# Designing a nanobody against a putative amidase domain

The target is a putative amidase domain-containing protein from Bacilli, and the sequence used here may represent just one domain of it.

Target sequence: MPTYNRMAAVAYANRWWDSFNPEYPVFRDDCTNFISQCLRAGGAPMRGAPNRGQGWWMIGQPERWSYSWSVAHSLRWYLETSTQGLRATRVSSASELQLGDVIFYDFTGDGRIDHSTIVTRIEQGVPYVNAHTSNSSDRIYTYEDSSAYTPNMQYYYYHIEDEF

Starting nanobody: QVQLQESGGGLVQPGGSLRLSCAASGSVSSIFMMGWYRQAPGKQREQVATIRRNGRINYADSVKGRFTISRDNAKNTVYLQMNSLKPEDTAVYYCNALFEANEDYYAHSWGQGTQVTVSS

This is the structural model for those sequences.
């Protein structure tokens, strides 16, 4: 069975957190595109092309992608509902996350996902993450030092399934 | 919709200097970022130096302090001044532009590549 290569995803996140991989387009809000690239580097299979509303995919000729590839809210929804390929289980606390897992952020608590990150290090149950847009490496997952942080911050933790 | 023309490569001795130029044409107002990538034989292409529309500059750790990127907005040209060159800098250097392909994303445009060889 093909398996999620968490170390490859982490290696990708550490290589590209402050730059752009030329094999992919760059978005004005790039955080989800970056996470999708990390998941792809970990071996996650693309599905659903060419329907932008279905699956999780990106193709380079011509450049096209699903909403879930590039939009944080859409990727979170795909992870909630997927039964094939890239799949995840929502967990209730950060301490349940493993390397290569994903966190979504609702900075204001209004139900809209504003940001996404990938776990690249865990220290005593505390995840540290990498991200694009406000490029971050080895940042504590809480984002409490972000100018976007509010007391209403909501975190959504997703454990990426080991088997596709 | 953005075309790039590179120049300035060549052969140089260790410790020497070269200056690369990259002129952009076409939809130049759509350019978000320009810069340089390089690829040595048997290695993956790596980002060397970039300059964004707002003037923010990024350098790879391996070239910091030795390479300087600059921009002439009137000519739509970026330059890479490469000083204190080492054999490890030997590669094909590609100019790159990220330009607005639509309202949501940027696409890459590439120059043809210019060889830089650092050898005694």
């Amino acid at each position: 069975m093909p398996t999620y290569n968490r170390m490859a995803a982490v290696a990708y996140a550490n290589r590209w957190w402050d730059s752009f991989n030329p094999e992919y387009p760059v978005f004005r809000d790039d955080c989800t595109n970056f996470i999708s690239q990390c998941l792809r580097a970990g071996g996650a299979p693309m599905r659903g092309a060419p329907n932008r509303g279905q699956g999780w995919w990106m193709i380079g000729q011509p450049e096209r992608w699903s909403y879930s590839w590039s939009v944080a809210h859409s990727l979170r929804w795909y992870l909630e509902t997927s039964t094939q390929g890239l799949r995840a289980t929502r967990v209730s606390s950060a301490s349940e996350l493993q390397l290569g897992d994903v966190i979504f952020y609702d900075f204001t608590g209004d139900g809209r996902i504003d940001h996404s990150t990938i776990v690249t290090r865990i220290e005593q149950g505390v995840p540290y993450v990498n991200a694009h847009t406000s490029n971050s490496s080895d940042r504590i997952y809480t984002y409490e030092d972000s100018s976007a942080y509010t007391p209403n911050m909501q975190y959504y933790y997703y454990h990426i399934e080991d088997e596709f | 919709q953005v075309q790039l023309q590179e120049s300035g490569g060549g052969l140089v001795q260790p410790g020497g200097s070269l200056r690369l130029s990259c002129a952009a044409s076409g939809s130049v107002s759509s350019i978000f970022m320009m810069g340089w990538y390089r690829q040595a034989p048997g290695k993956q292409r790596e980002q060397v130096a970039t300059i964004r529309r707002n003037g923010r500059i990024n350098y790879a750790d391996s070239v910091k302090g030795r390479f300087t990127i600059s921009r002439d907005n009137a000519k739509n040209t970026v330059y890479l001044q490469m000083n204190s060159l080492k054999p490890e800098d030997t590669a094909v250097y590609y100019c790159n532009a990220l330009f607005e392909a639509n309202e949501d994303y940027y696409a890459h445009s590439w120059g043809q590549g210019t060889q830089v060889t650092v050898s005694s």

The site consists mostly of loops: the target's stretch from Asp18 to Arg28, together with Trp65 and Asn135. It offers both charged and hydrophobic side chains. The nanobody meets it with its complementarity-determining regions (CDRs) and several framework residues. Numbering runs sequentially along each chain and follows no antibody scheme.

All structures, and all verdicts on whether binding rises, falls or holds, are computed rather than measured. Each trial alters the template, meaning the best design so far.

## Trial 1: asparagine 58 to histidine

The binder's Asn58, in CDR2, only grazes the target's Asp18. Changing it to histidine is predicted to enhance affinity, and the variant becomes the template.

His58 rests against Asp18 and hydrogen-bonds to both its side chain and its backbone. The larger polar ring probably reaches a partner that asparagine could hardly use. Nearby, the binder's Arg45 and Gln47 gain contacts with the target's Pro22 and Phe20, respectively, while its Arg52 leaves Phe20.

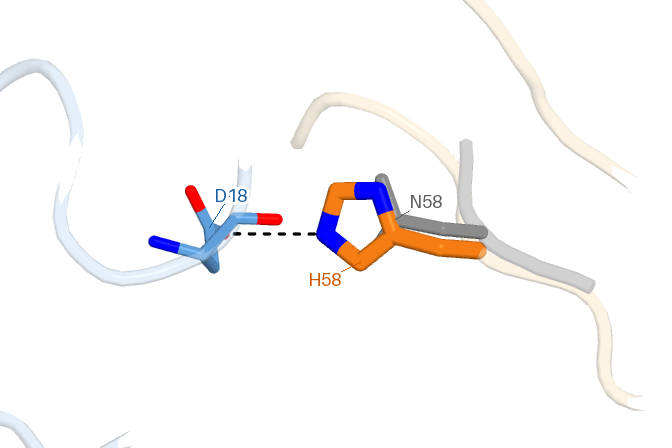
Asparagine 58 to histidine beside Asp18, with the old side chain in gray, the new one in orange and target residues in blue. Only one of the repeated predictions is pictured each time, with dashes for its possible hydrogen bonds; a bond that most other predictions lack is treated as absent in the text.

## Trial 2: tyrosine 105 to leucine and histidine 108 to tryptophan

In the binder's CDR3, Tyr105 lies against the target's Pro25, Phe27 and Trp65, while His108 touches Pro22 and hydrogen-bonds to the backbone of Tyr24. Following both changes, the modelled complex is more stable, and both are carried forward.

Leu105 keeps Phe27 and Trp65. Trp108 gives up the hydrogen bond but spans Phe20, Pro22 and Val26. The binder's Phe32 and Arg52 also settle against Phe20, although the contacts just gained by Arg45 and Gln47 disappear. Wider hydrophobic coverage is a plausible explanation, but neither change can be credited separately.

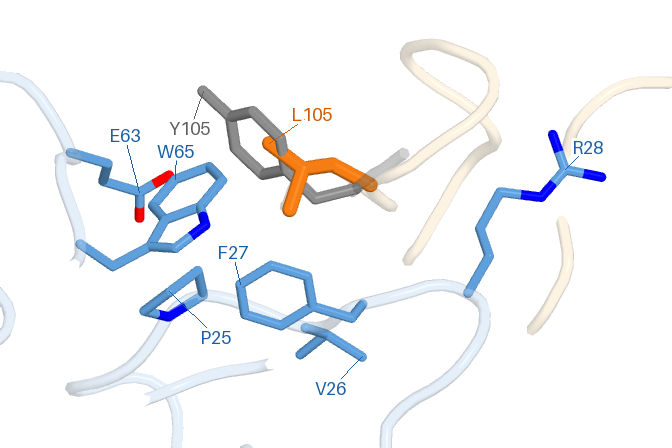
Tyrosine 105 to leucine, shown with the target's Pro25, Phe27 and Trp65 and their neighbors.

## Trial 3: arginine 56 to asparagine and tyrosine 106 to phenylalanine

The binder's Arg56, in CDR2, forms a salt bridge with the target's Asp18. Tyr106, in CDR3, lies across Val26, Phe27 and Arg28 and makes a backbone-to-backbone hydrogen bond with Val26. The double variant performs worse than the template in the prediction and is set aside.

Phe106 preserves the tyrosine's contacts, but Asn56 has no lasting partner. Losing the charge pair may contribute, though this trial cannot separate that from losing the tyrosine hydroxyl.

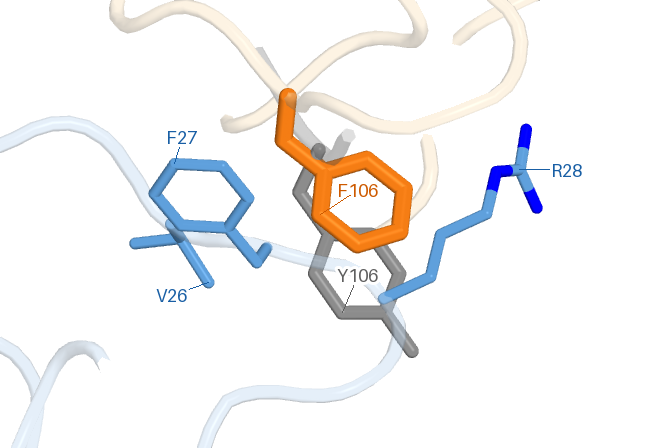
Tyrosine 106 to phenylalanine, with the target's Val26, Phe27 and Arg28.

## Trial 4: tyrosine 106 to tryptophan

Here the binder's Tyr106, which covers the target's Val26 through Arg28, becomes a larger aromatic residue. The substitution sharply reduces predicted affinity, so tyrosine stays.

Trp106 keeps the backbone bond and touches Val26 and Arg28, but loses Phe27. The binder's Glu100 and Asn102 also lose contacts with Arg28. The double ring probably fits poorly and unsettles the surrounding loop.

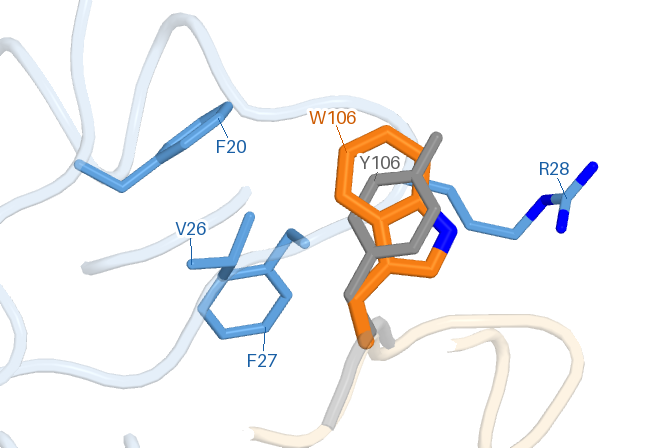
Tyrosine 106 to tryptophan among the target's Phe20, Val26, Phe27 and Arg28.

## Trial 5: tyrosine 106 to glutamate

The same tyrosine, whose partners include the target's positively charged Arg28, becomes an acid. Following this change, the complex is predicted to be far less stable, and the template stands.

The binder can no longer be placed reliably, so no new contacts can be described. Glutamate could in principle pair with arginine, but it is presumably a poor substitute for a ring beside the hydrophobic Val26 and Phe27.

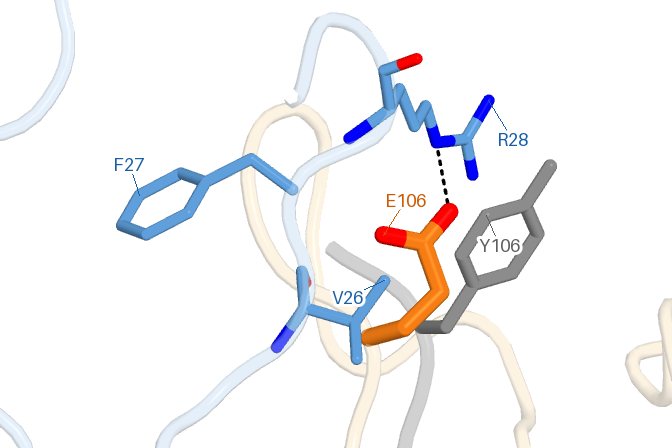
Tyrosine 106 to glutamate, with the target's Val26, Phe27 and Arg28.

## Trial 6: aspartate 104 to leucine

The binder's Asp104, in CDR3, engages the target only through a backbone-to-backbone hydrogen bond with Arg28. In the computed comparison, the leucine variant performs better and becomes the template.

Leu104 retains that bond and adds side-chain contact with the target's Phe27 and Trp65. A nonpolar group likely suits these aromatic neighbors better than a carboxylate, which is costly to remove from water.

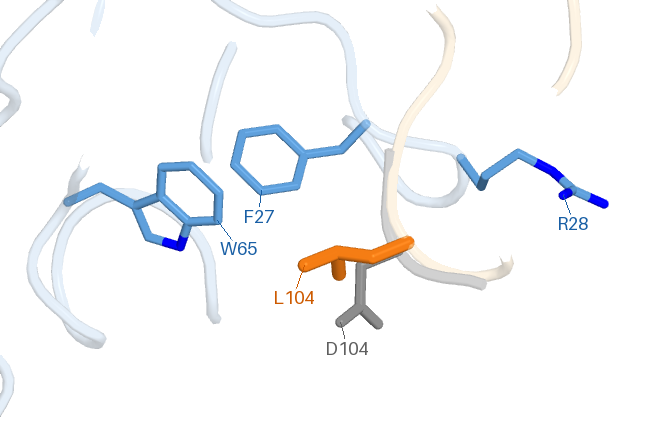
Aspartate 104 to leucine near the target's Phe27, Arg28 and Trp65.

## Trial 7: arginine 52 to tryptophan and arginine 56 to histidine

Both of these CDR2 arginines form salt bridges with the target's Asp18. Arg52 also hydrogen-bonds to the Asp18 backbone and to Asn135, and leans on Phe20. The paired substitution is expected to reduce affinity greatly and is not kept.

Trp52 holds only Phe20, and His56 makes no steady contact. Dismantling the polar network around Asp18 is the likely cost, although each arginine's share is unknown.

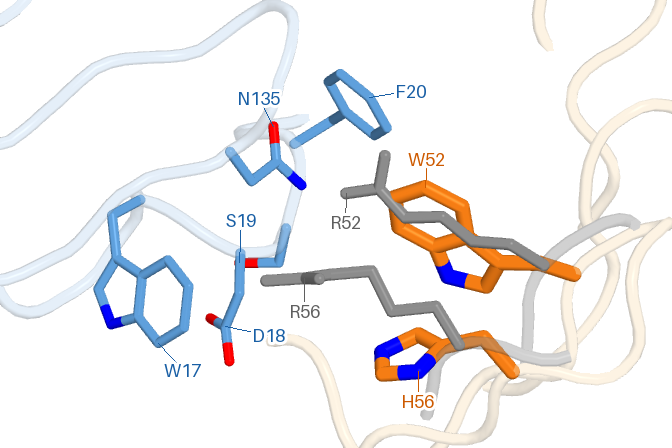
Arginine 52 to tryptophan and arginine 56 to histidine, with target residues including Asp18, Phe20 and Asn135.

## Trial 8: tyrosine 106 to phenylalanine

This time the binder's Tyr106, lying over the target's Val26, Phe27 and Arg28, loses its hydroxyl with no accompanying change. The resulting complex is computed to be less stable, and tyrosine remains.

Phe106 makes the same contacts, while elsewhere the binder's Arg52 loses its bond to the target's Asn135. The local contacts do not explain the decline. The result does suggest that phenylalanine contributed to the loss in trial 3.

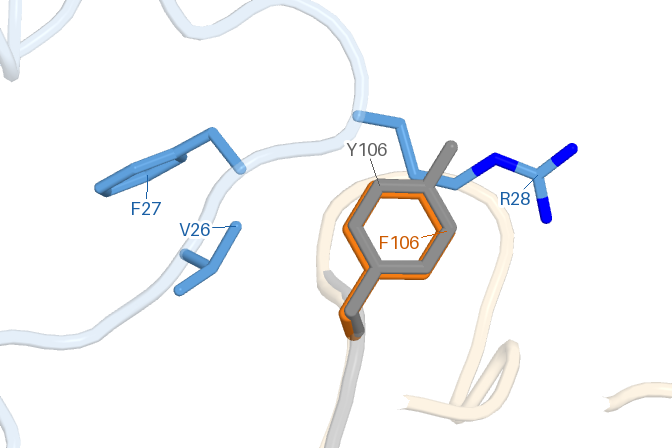
Tyrosine 106 to phenylalanine against the target's Val26, Phe27 and Arg28.

## Trial 9: leucine 98 to alanine

The binder's Leu98, near the start of CDR3, nestles against the target's Phe20 and Val26. The alanine variant is predicted to perform far worse than the template and is dropped.

Ala98 has no persistent contact with the target. The binder's Leu104 also comes away from Phe27 and Trp65, and Arg52 from Asn135, though Trp108 gains a bond to the target's Tyr24 backbone. Shortening the side chain probably leaves a gap that loosens the wider interface.

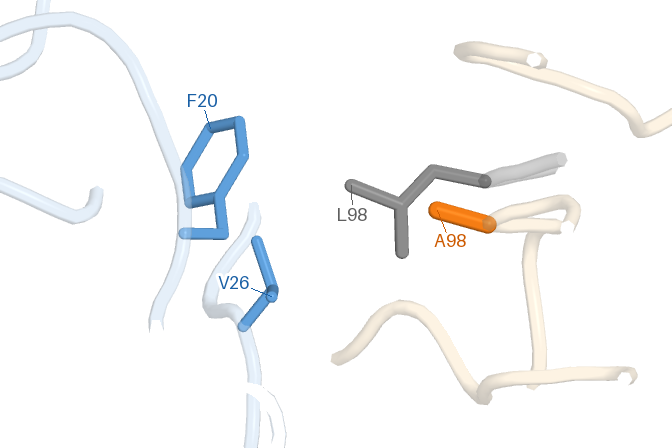
Leucine 98 to alanine, with the target's Phe20 and Val26.

## Trial 10: leucine 98 to lysine and leucine 105 to valine

The binder's Leu98 contacts the target's Phe20 and Val26, and its Leu105 contacts Phe27 and Trp65. Together, the substitutions greatly reduce predicted affinity, and both leucines stay.

No dependable binding arrangement emerges. Lysine would bring a charge into hydrophobic surroundings, and valine has less reach than leucine, so either or both could be responsible.

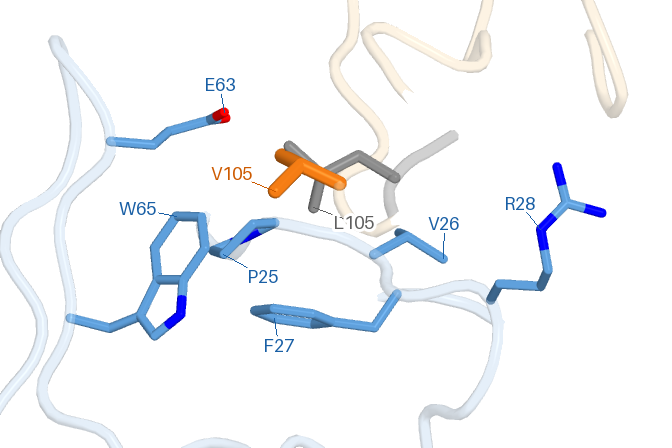
Leucine 105 to valine, with nearby target residues including Phe27 and Trp65.

## Trial 11: leucine 98 to isoleucine

The binder's Leu98, set against the target's Phe20 and Val26, is exchanged for its isomer. The modelled complex is about equally stable, and the template keeps leucine.

Ile98 holds Phe20 but not Val26. A similar hydrophobic volume with contact to Phe20 appears sufficient here.

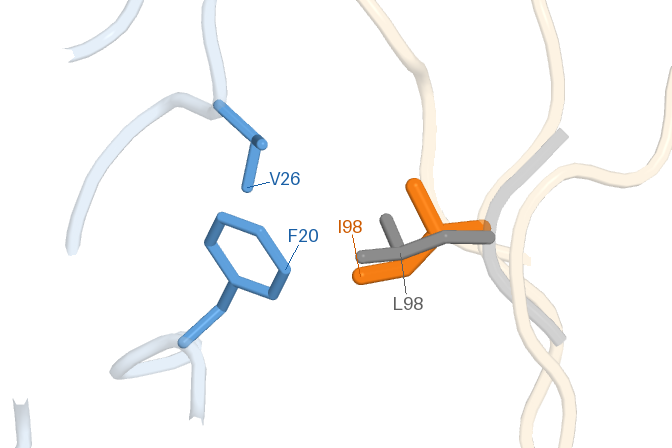
Leucine 98 to isoleucine beside the target's Phe20 and Val26.

## Trial 12: leucine 98 to tyrosine and glutamate 103 to valine

The change at the binder's Leu98, partner of the target's Phe20 and Val26, is paired with one at Glu103, a CDR3 residue that merely brushes Arg28. This variant performs far worse than the template in the prediction and is discarded.

Its position on the target is uncertain. Tyrosine may be too bulky for the space leucine fills, but an effect of Val103 on the loop cannot be excluded.

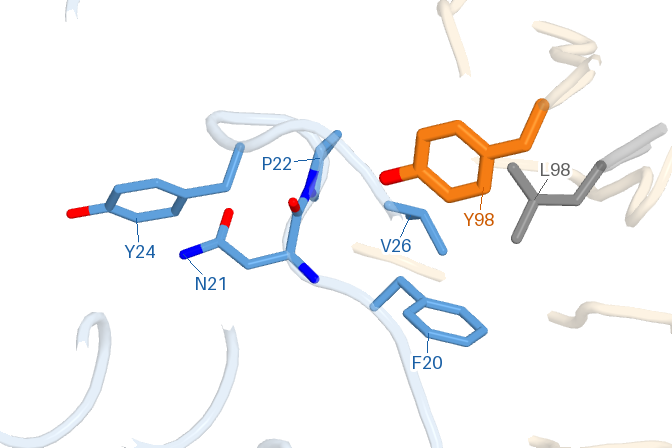
Leucine 98 to tyrosine amid target residues including Phe20, Pro22 and Val26.

## Trial 13: leucine 104 to aspartate and tyrosine 106 to asparagine

The binder's Leu104 touches the target's Phe27 and Trp65, while Tyr106 covers Val26 through Arg28. The double substitution is predicted to reduce affinity severely, leaving the template unchanged.

Both backbone bonds survive, but Asp104 loses the aromatic partners and Asn106 touches only Val26. The binder's Arg52 also releases the target's Asn135. Reversing trial 6 probably explains part of the loss, and backbone pairing alone seems insufficient.

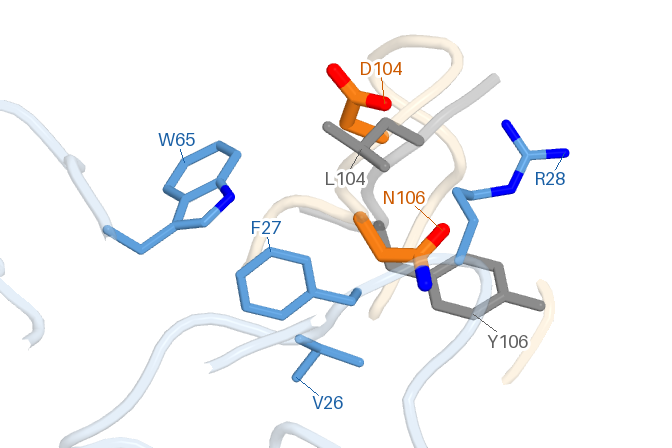
Tyrosine 106 to asparagine and leucine 104 to aspartate, with the target's Val26, Phe27, Arg28 and Trp65.

## Trial 14: leucine 104 to threonine

The binder's Leu104, adjoining the target's Phe27 and Trp65, becomes smaller and more polar. Following the change, the complex has about the same computed stability, and leucine is retained.

Thr104 keeps Phe27 and the backbone bond to Arg28 but misses Trp65. That last contact therefore seems dispensable at this position.

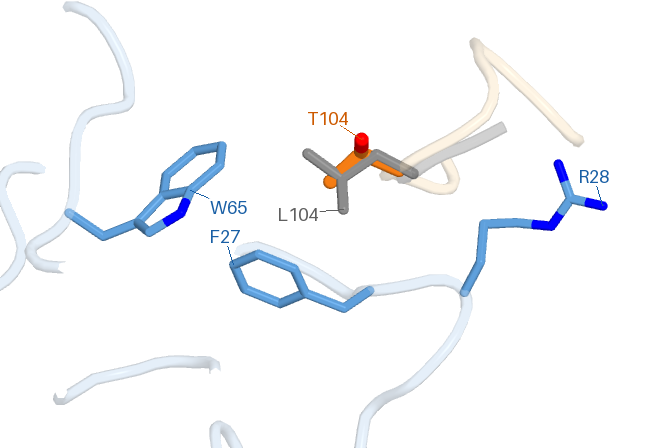
Leucine 104 to threonine, with the target's Phe27, Arg28 and Trp65.

## Trial 15: leucine 104 to isoleucine

The same leucine, with its contacts to the target's Phe27 and Trp65, gives way to a nonpolar residue that branches nearer the backbone. The variant is predicted to perform on par with the template and does not replace it.

Ile104 makes the same contacts as threonine. All three tolerated residues are uncharged and touch Phe27, which may be what distinguishes them from aspartate.

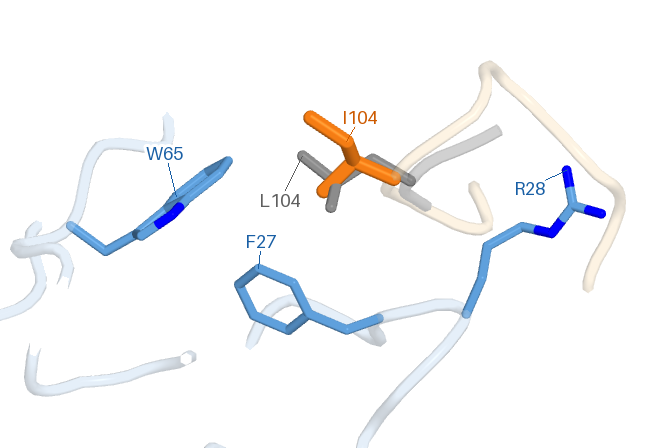
Leucine 104 to isoleucine, with the target's Phe27, Arg28 and Trp65.

## Trial 16: leucine 104 to phenylalanine and tyrosine 106 to aspartate

The binder's Leu104 and Tyr106 share the target's Phe27 and make backbone bonds to Arg28 and Val26, respectively. Substituting both lowers expected affinity drastically, and neither change is kept.

The prediction yields no trustworthy placement. Given the glutamate result in trial 5, Asp106 is a likely cause, so little can be concluded about Phe104.

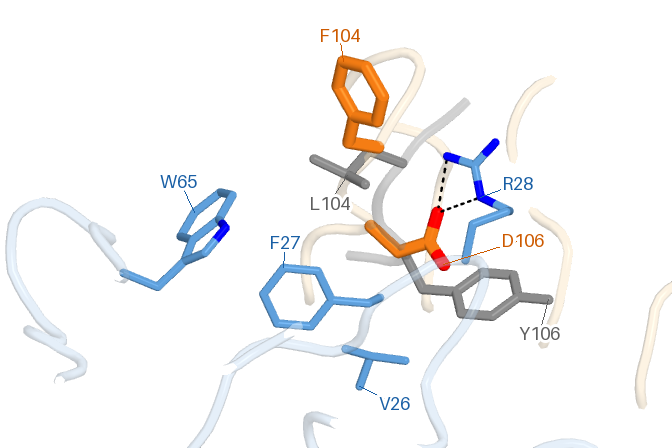
Tyrosine 106 to aspartate and leucine 104 to phenylalanine, with the target's Val26, Phe27, Arg28 and Trp65.

## Trial 17: isoleucine 57 to valine and tyrosine 106 to isoleucine

The binder's Ile57, in CDR2, makes glancing contact with the target's Asp18, and Tyr106 spans Val26 through Arg28. Following both changes, the modelled complex is much less stable, and the template holds.

Val57 has no steady partner, Ile106 misses Phe27, and the binder's Arg52 and Arg56 lose their salt bridges to Asp18. Both ends of the interface seem to suffer, but the blame cannot be divided between the changes.

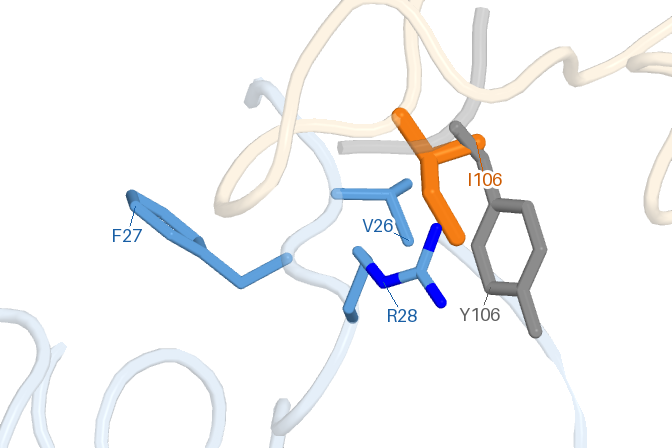
Tyrosine 106 to isoleucine, with the target's Val26, Phe27 and Arg28.

## Trial 18: methionine 33 to tryptophan

The binder's Met33, in CDR1, sits against the target's Phe20. The tryptophan variant is computed to perform far worse than the template and is not adopted.

Trp33 still touches Phe20, but the binder's Gln47, Arg52 and His58 lose contacts with the target's Ser19, Asn135 and Asp18, respectively. A large, rigid ring probably crowds a space that flexible methionine fits.

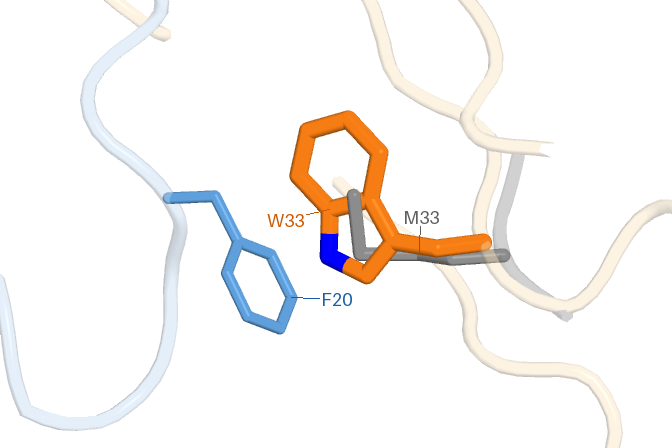
Methionine 33 to tryptophan beside the target's Phe20.

## The final design

The best design is the template from trial 6, carrying His58, Leu104, Leu105 and Trp108. It is predicted to bind far better than the starting nanobody, and its interface is modelled with confidence. In this model, His58 rests against the target's Asp18 without the hydrogen bonds seen earlier.

Final sequence: QVQLQESGGGLVQPGGSLRLSCAASGSVSSIFMMGWYRQAPGKQREQVATIRRNGRIHYADSVKGRFTISRDNAKNTVYLQMNSLKPEDTAVYYCNALFEANELLYAWSWGQGTQVTVSS

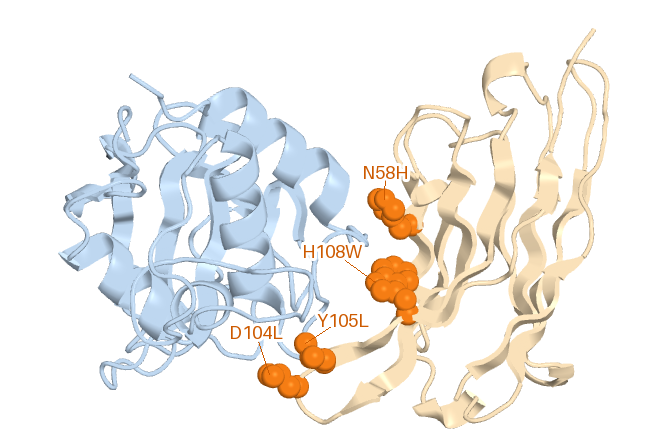
The whole final complex, with the target in pale blue, the binder in pale orange and side chains that differ from the start as orange spheres.

## What this target wants from a binder

Around the target's Asp18, the predictions favor positive and polar partners: histidine at binder position 58 and arginines at 52 and 56, although the arginines were only changed in combinations.

Over the target's Phe20, Pro22 and Val26, they favor hydrophobic side chains of fitting size: methionine at binder position 33, leucine or isoleucine at 98, and tryptophan at 108, which arrived together with leucine at 105. The binder's framework residues Tyr37 and Trp110 complete this patch.

Along the target's Val26 to Arg28, the favored designs combine backbone pairing through binder positions 104 and 106 with side-chain cover of Phe27, while the binder's Glu100 forms a salt bridge with Arg28. Position 104 accepts leucine, isoleucine or threonine, whereas every variant lacking tyrosine at 106 fares worse.

The predictions argue against acids at binder positions 104 and 106, alanine at 98, tryptophan at 33 or 106, and stripping the arginines from around the target's Asp18.